# A helical minibinder on a thioredoxin domain

Let's begin with the surface that the binder covers. Our target is a thioredoxin domain-containing protein from Bacillaceae, and the patch is a short helix with its neighbouring loops. The helix presents methionine and phenylalanine side chains, followed by a serine and a lysine. A threonine-rich loop leads into it, and a loop carrying isoleucine and glutamate leads out.

Here is the target: MKLIKFEQSDCTPCKMLKEFMEGLGVEADKVVNLTTATEMEDFMLASKHGIEKTPVLLIEDDNGKEIARYKGVGQTGVKAILVQRGLI

And here is the starting minibinder, 71 residues forming three helices: QLSRAERRRRIIREISDFLSRVYKHAGKKASAAEIRRLAKKVLSAVEDSEELVQLILRGMRIWRRIVDPNQ

Predicted complex (target, then binder):
Amino acid sequence: MKLIKFEQSDCTPCKMLKEFMEGLGVEADKVVNLTTATEMEDFMLASKHGIEKTPVLLIEDDNGKEIARYKGVGQTGVKAILVQRGLI
Amino acid sequence: QLSRAERRRRIIREISDFLSRVYKHAGKKASAAEIRRLAKKVLSAVEDSEELVQLILRGMRIWRRIVDPNQ
């Protein structure tokens, strides 16, 4: 089970999410910054999951299948997906 | 109806244009020759799977909408 964070640079909600997770002392298993990424695999990952905006927190199972996502920066929603991943 | 060779050339051009924009946004340097080489490598890895080709094309459209919406 892998928690993936999709983000971009110059994105106020992305900064809010980063700061909130840092305050909780947790980090995603993988971070995809769509602005700084240069590997095609990262763009294919966003495509596979149909990412339409950032930030998004997403859980894959061990086969790479999406089992949960949370779009946004609401503390309740972020905590819920972090609990599902077992990070808090 | 495009030939296989014409479709391949079109997709390589699309991936090359995409990688050029990606590198510019990432603040990374790459020559036009290196970008074309990378685009060919990407397509060669997936061209026998229409599903993976479509995944790449969709990924490029997603990136443009999110990262470069006015370009």

Every structure and outcome here is computed, so a prediction, not an experiment, decides how each variant ranks. We compare each variant with the template, meaning the best design so far.

## Helix 3 and the target helix

We start with I66Y. This variant is predicted to show much weaker binding than the template. The binder's Ile66, near the end of helix 3, rests against the target's Leu34, Ile51 and Glu52, and its backbone hydrogen bonds to Gln8. With tyrosine, the complex cannot be modelled reliably, so we have no new contacts to read. A long, rigid ring may simply not fit between these loops. We keep the template.

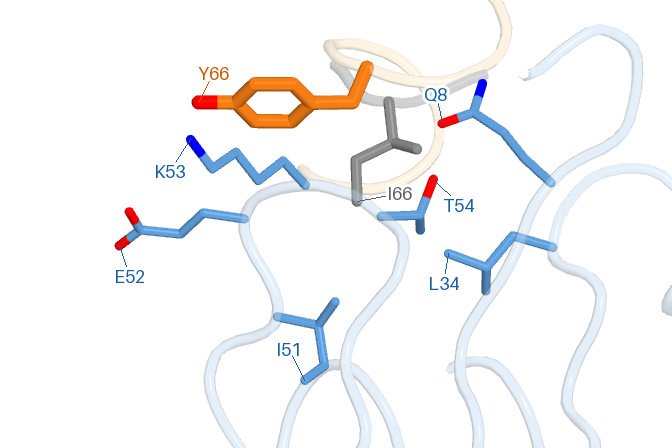
I66Y is overlaid on the template's pose, with the old side chain gray, the new one orange, and target residues including Gln8, Leu34, Ile51 and Glu52 blue. Only one of the repeated predictions is pictured each time, with dashes for its possible hydrogen bonds; the text goes by what most predictions agree on, which may be fewer bonds.

Once we introduce R58L, binding is expected to fall steeply. The binder's Arg58 reaches from helix 3 to hydrogen bond with the backbone of the target's Ser47. Leucine's side chain cannot donate that bond, and the variant has no dependable placement. The lost polar link is a plausible cause, though length and charge change too. Arginine stays.

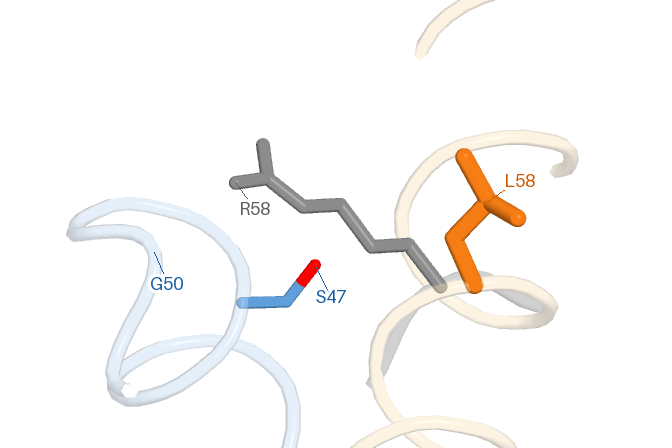
R58L is overlaid on the template's pose beside the target's Ser47 and Gly50.

With L52F, the binder's predicted hold on the target loosens greatly. Its Leu52, on helix 3, only grazes the target's Met44, and the phenylalanine variant yields no trustworthy complex. So light a contact does not explain so large a loss; perhaps the ring disturbs the binder's own packing. We leave this mutation behind.

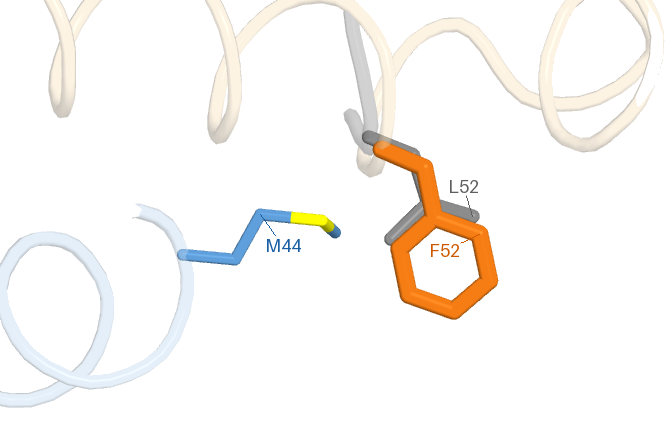
L52F is shown next to the target's Met44.

Provided L55M is present, the modelled hold will loosen. The binder's Leu55, a turn further along, lies against the target's Met44, Ser47 and Lys48. Methionine keeps Met44, Lys48 and a backbone hydrogen bond to Ser47, but stops packing against that serine. The binder's Ile56 also loses touch with the target's Met40. Branched leucine seems to fill this spot better, and we retain it.

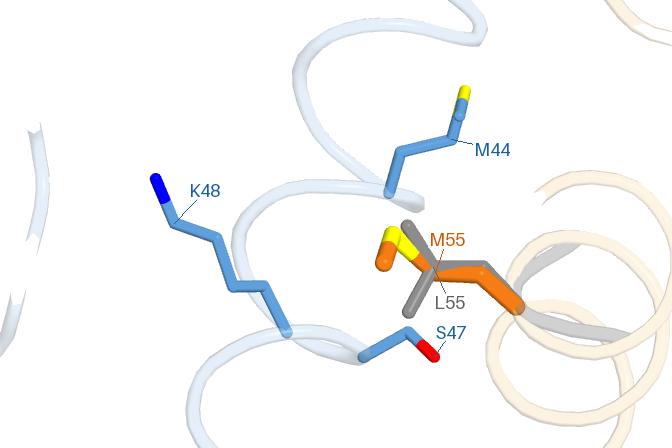
L55M is shown with the target's Met44, Ser47 and Lys48.

Think of I66L as a predicted upgrade to binding. Leucine preserves the backbone hydrogen bond to the target's Gln8 and the contact with Glu52, but gives up Leu34 and Ile51. The binder's Trp63 also stops packing against Leu34. These losses don't account for a gain. Leucine generally suits a helix better than isoleucine, which branches right beside the backbone, so it may steady the end of helix 3. I66L enters the template.

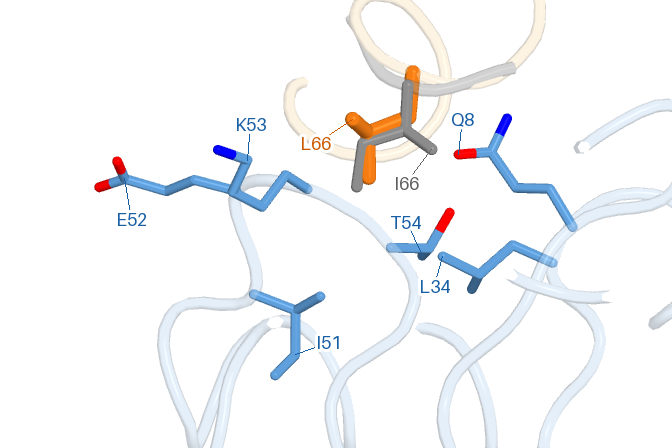
I66L is shown among the target's Gln8, Leu34, Ile51 and Glu52.

Now take the same swap a turn earlier, I62L. This variant is expected to bind far more weakly than the template. The binder's Ile62 sits against the target's Ser47, whereas leucine meets Ile51 instead. The two side chains are the same size, which suggests that their shape beside Ser47 matters. Here isoleucine remains.

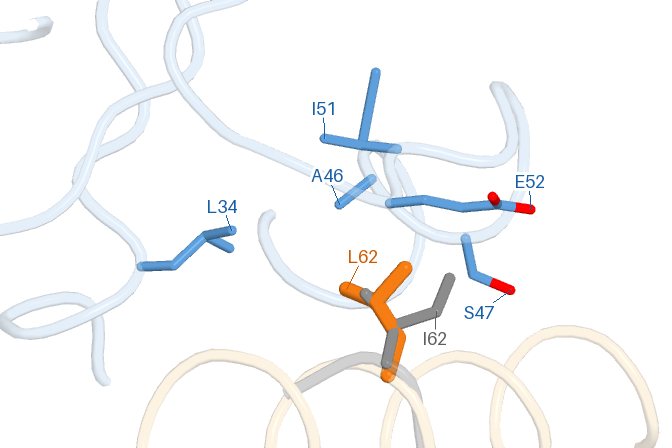
I62L is shown near the target's Leu34, Ala46, Ser47 and Ile51.

Once W63Y is made, binding is expected to drop sharply. The binder's Trp63 does double duty, hydrogen bonding to the backbone of the target's Leu34 while leaning on Phe43. The tyrosine variant cannot be placed with confidence. Tyrosine is also aromatic and can donate a hydrogen bond, but its smaller ring and differently placed donor probably cannot do both jobs at once. We keep tryptophan.

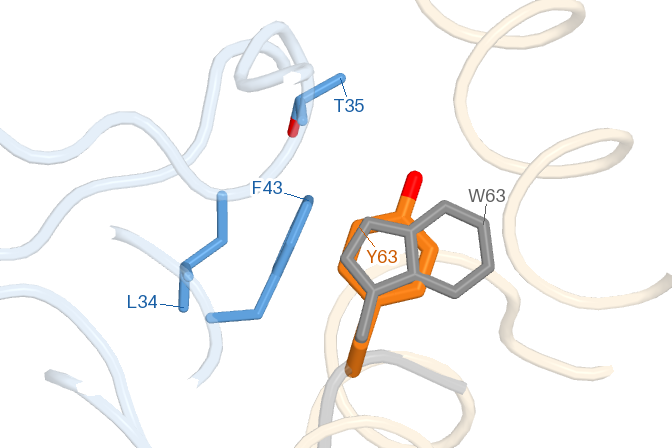
W63Y is shown with the target's Leu34, Thr35 and Phe43.

With I62H, the computed hold becomes much looser. Where the binder's Ile62 meets the target's Ser47, we now have a flat, polar ring, and no reliable bound arrangement emerges. Taken with the leucine result, this suggests a need for isoleucine's particular nonpolar shape. The template stands.

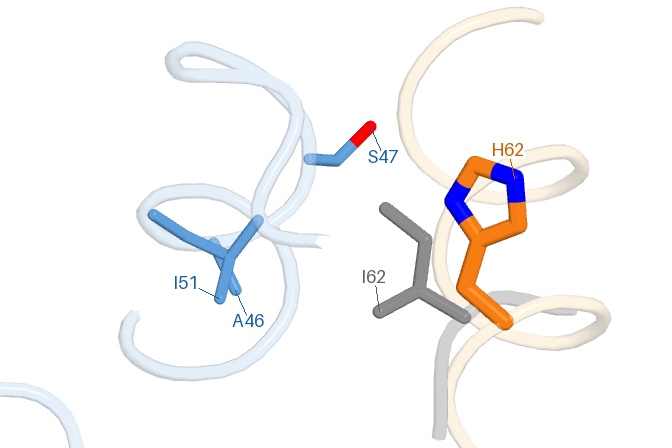
I62H is overlaid on the template's pose near the target's Ala46, Ser47 and Ile51.

## The rim and the threonine loop

Provided A32S is the only new mutation, the predicted hold stays about the same. Position 32, on the binder's helix 2, makes no lasting contact with the target as either alanine or serine. Elsewhere, the binder's Arg58 gains packing against the target's Ser47, without evident benefit. We don't carry this forward.

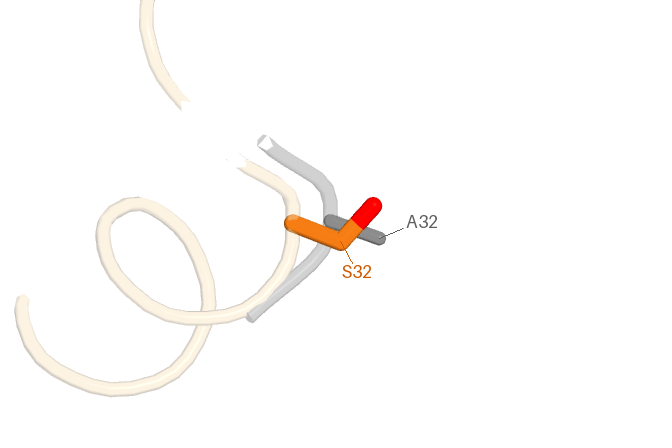
A32S is shown with no target residue close enough to draw.

Think of L52V as a major downgrade to predicted binding. Valine shortens the binder side chain that brushes the target's Met44, and the binder's placement becomes uncertain. Both a larger and a smaller residue now fare poorly here. Leucine may help organize the helical bundle, though the interface contacts cannot tell us. We keep Leu52.

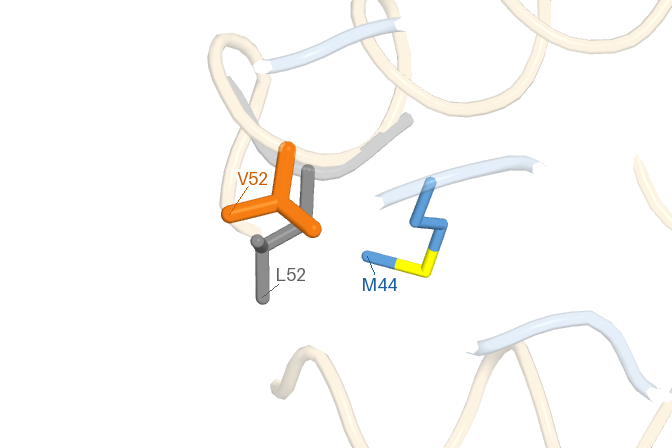
L52V is shown beside the target's Met44.

The A26N variant is predicted to show far weaker binding than the template. The binder's Ala26, on helix 1, touches the target's Thr36. Asparagine keeps that contact, reaches Thr38 and hydrogen bonds to the backbone of Thr35, while the binder's Lys28 loses its contact with Thr38. A new hydrogen bond need not pay for itself: the larger amide may crowd the loop, or shed water at too high a cost. Alanine stays.

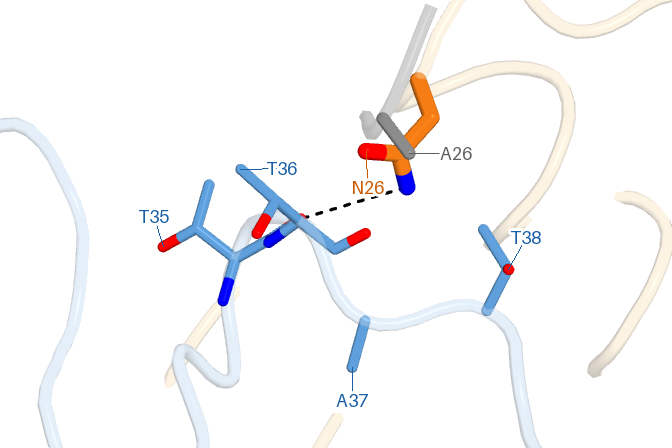
A26N is shown against the target's Thr35, Thr36, Ala37 and Thr38.

## The methionine patch and its surroundings

Once I56M is in place, binding is expected to increase. At this helix 3 position, both isoleucine and methionine touch the target's Met40 and Met44. The difference lies around them: the binder's Val46 and Leu52 now pack against Met44, and its Met60 against Met40, although its Gly59 loses a backbone hydrogen bond to the target's Ser47. Flexible methionine may let the whole nonpolar patch settle together. I56M joins I66L in the template.

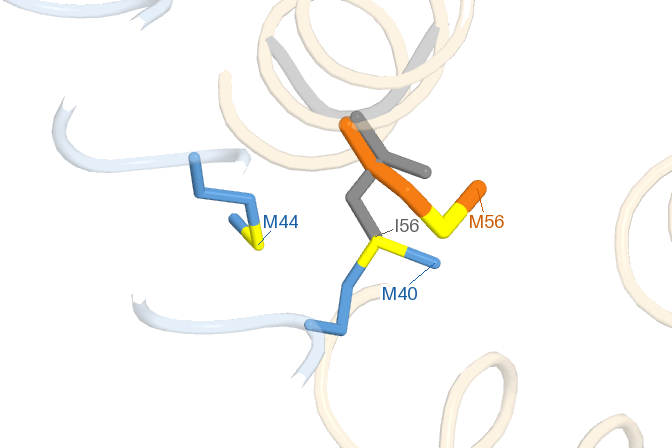
I56M is shown with the target's Met40 and Met44.

With V42S, the modelled hold tightens. Position 42, on the binder's helix 2, touches the target's Met40 before and after. Further off, the binder's Gly59 regains its hydrogen bond to the target's Ser47, Arg58 packs against that serine, and Trp63 again packs against the target's Leu34. The binder's Leu52 slips off Met44. Removing valine's branch may give helix 3 room to seat itself. We add V42S to the template.

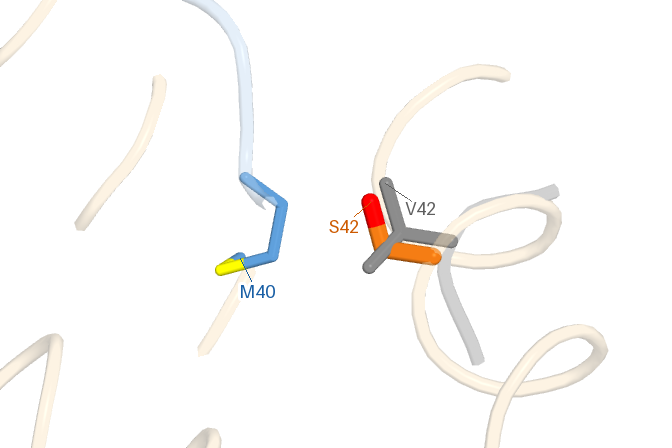
V42S is shown beside the target's Met40.

Provided D17E is all we change, the binder's hold is predicted to stay level. This mutation lengthens an acidic side chain on helix 1 while keeping its charge, and neither version steadily touches the target. We stay with Asp17.

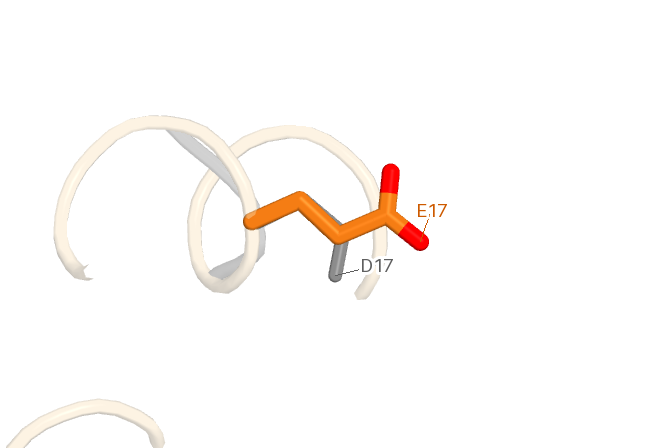
D17E is shown with no target residue within drawing distance.

Think of S42A as neutral for predicted binding. Alanine touches the target's Met40 just as the binder's Ser42 does. That tells us something useful: serine's advantage over valine probably doesn't come from its hydroxyl. The template keeps serine.

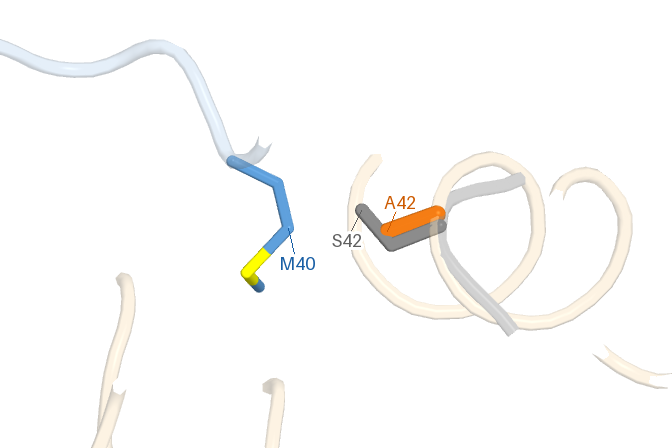
S42A is shown next to the target's Met40.

## From the tip of helix 3 across to helix 2

The L66W variant is predicted to bind much more weakly than the template. Tryptophan contacts the target's Gln8, Leu34 and Glu52 and hydrogen bonds to the Glu52 backbone, but leucine's backbone bond to Gln8 disappears. The binder's Trp63 and Val67 lose their packing against Leu34, and its Arg58 against Ser47. Its His25 and Leu52 pick up the target's Thr35 and Met44, respectively. As with tyrosine, a bulky ring seems ill suited here, and this one appears to displace its neighbours. Leucine remains.

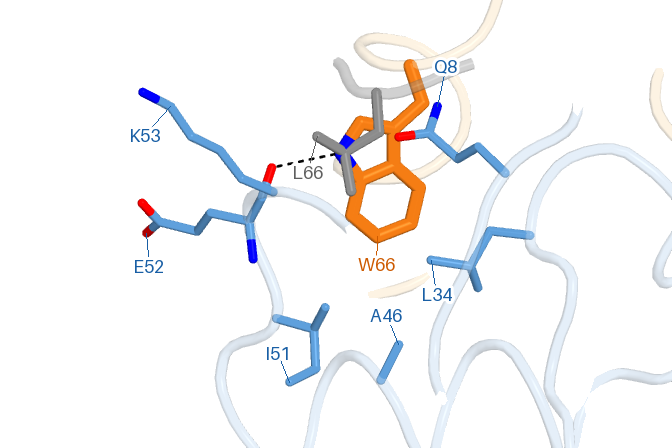
L66W is shown among the target's Gln8, Leu34, Ile51 and Glu52.

Once we make S42N, binding is expected to stay on par with the template. Like serine, asparagine touches the target's Met40, though the binder's Gly59 loses its hydrogen bond to the target's Ser47. Serine, alanine and asparagine differ in polarity, but all lack valine's branch beside the backbone, which may be what counts. We keep Ser42.

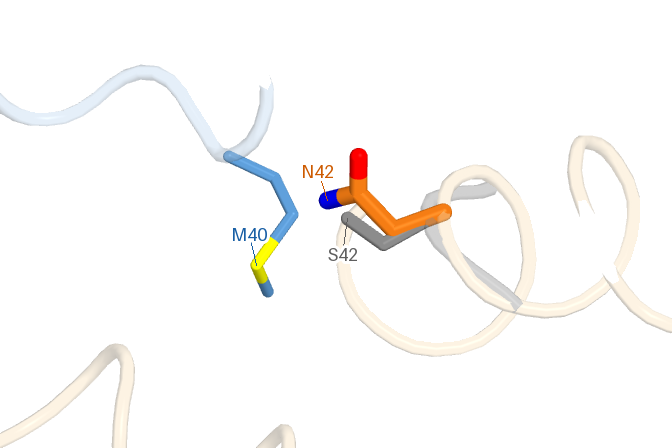
S42N is shown with the target's Met40.

## The interface as a whole

The best design overall is V42S/I56M/I66L. It ranks far above the start in predicted binding, and its interface is modelled with confidence.

Here is its sequence: QLSRAERRRRIIREISDFLSRVYKHAGKKASAAEIRRLAKKSLSAVEDSEELVQLMLRGMRIWRRLVDPNQ

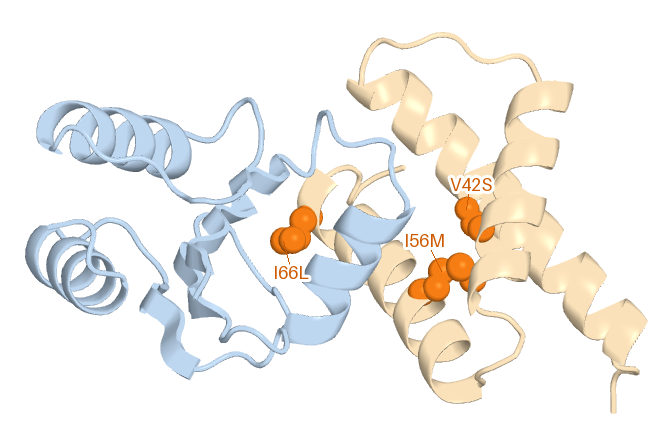
The final complex shows the target in pale blue and the binder in pale orange, with the V42S/I56M/I66L side chains as orange spheres.

So what does this target want? The predictions favor a nonpolar cover over its Met40, Phe43 and Met44, supplied by the binder's Phe18, Val22, Val46, Met60 and a flexible Met56. Beside that cover, position 42 does better with serine, alanine or asparagine than with valine.

Around the target's Ser47, they favor the binder's Leu55, Arg58 and Ile62, with Gly59 contributing a backbone hydrogen bond. Toward the target's loops, they favor tryptophan at binder position 63 to bridge Leu34 and Phe43, leucine at 66, and a small alanine at 26.

They argue against large aromatic rings at 66, asparagine at 26, and trading Leu52 for phenylalanine or valine. Above all, they urge care with conservative swaps on helix 3, where merely moving a side chain's branch raises predicted binding at position 66 and sharply lowers it at 62.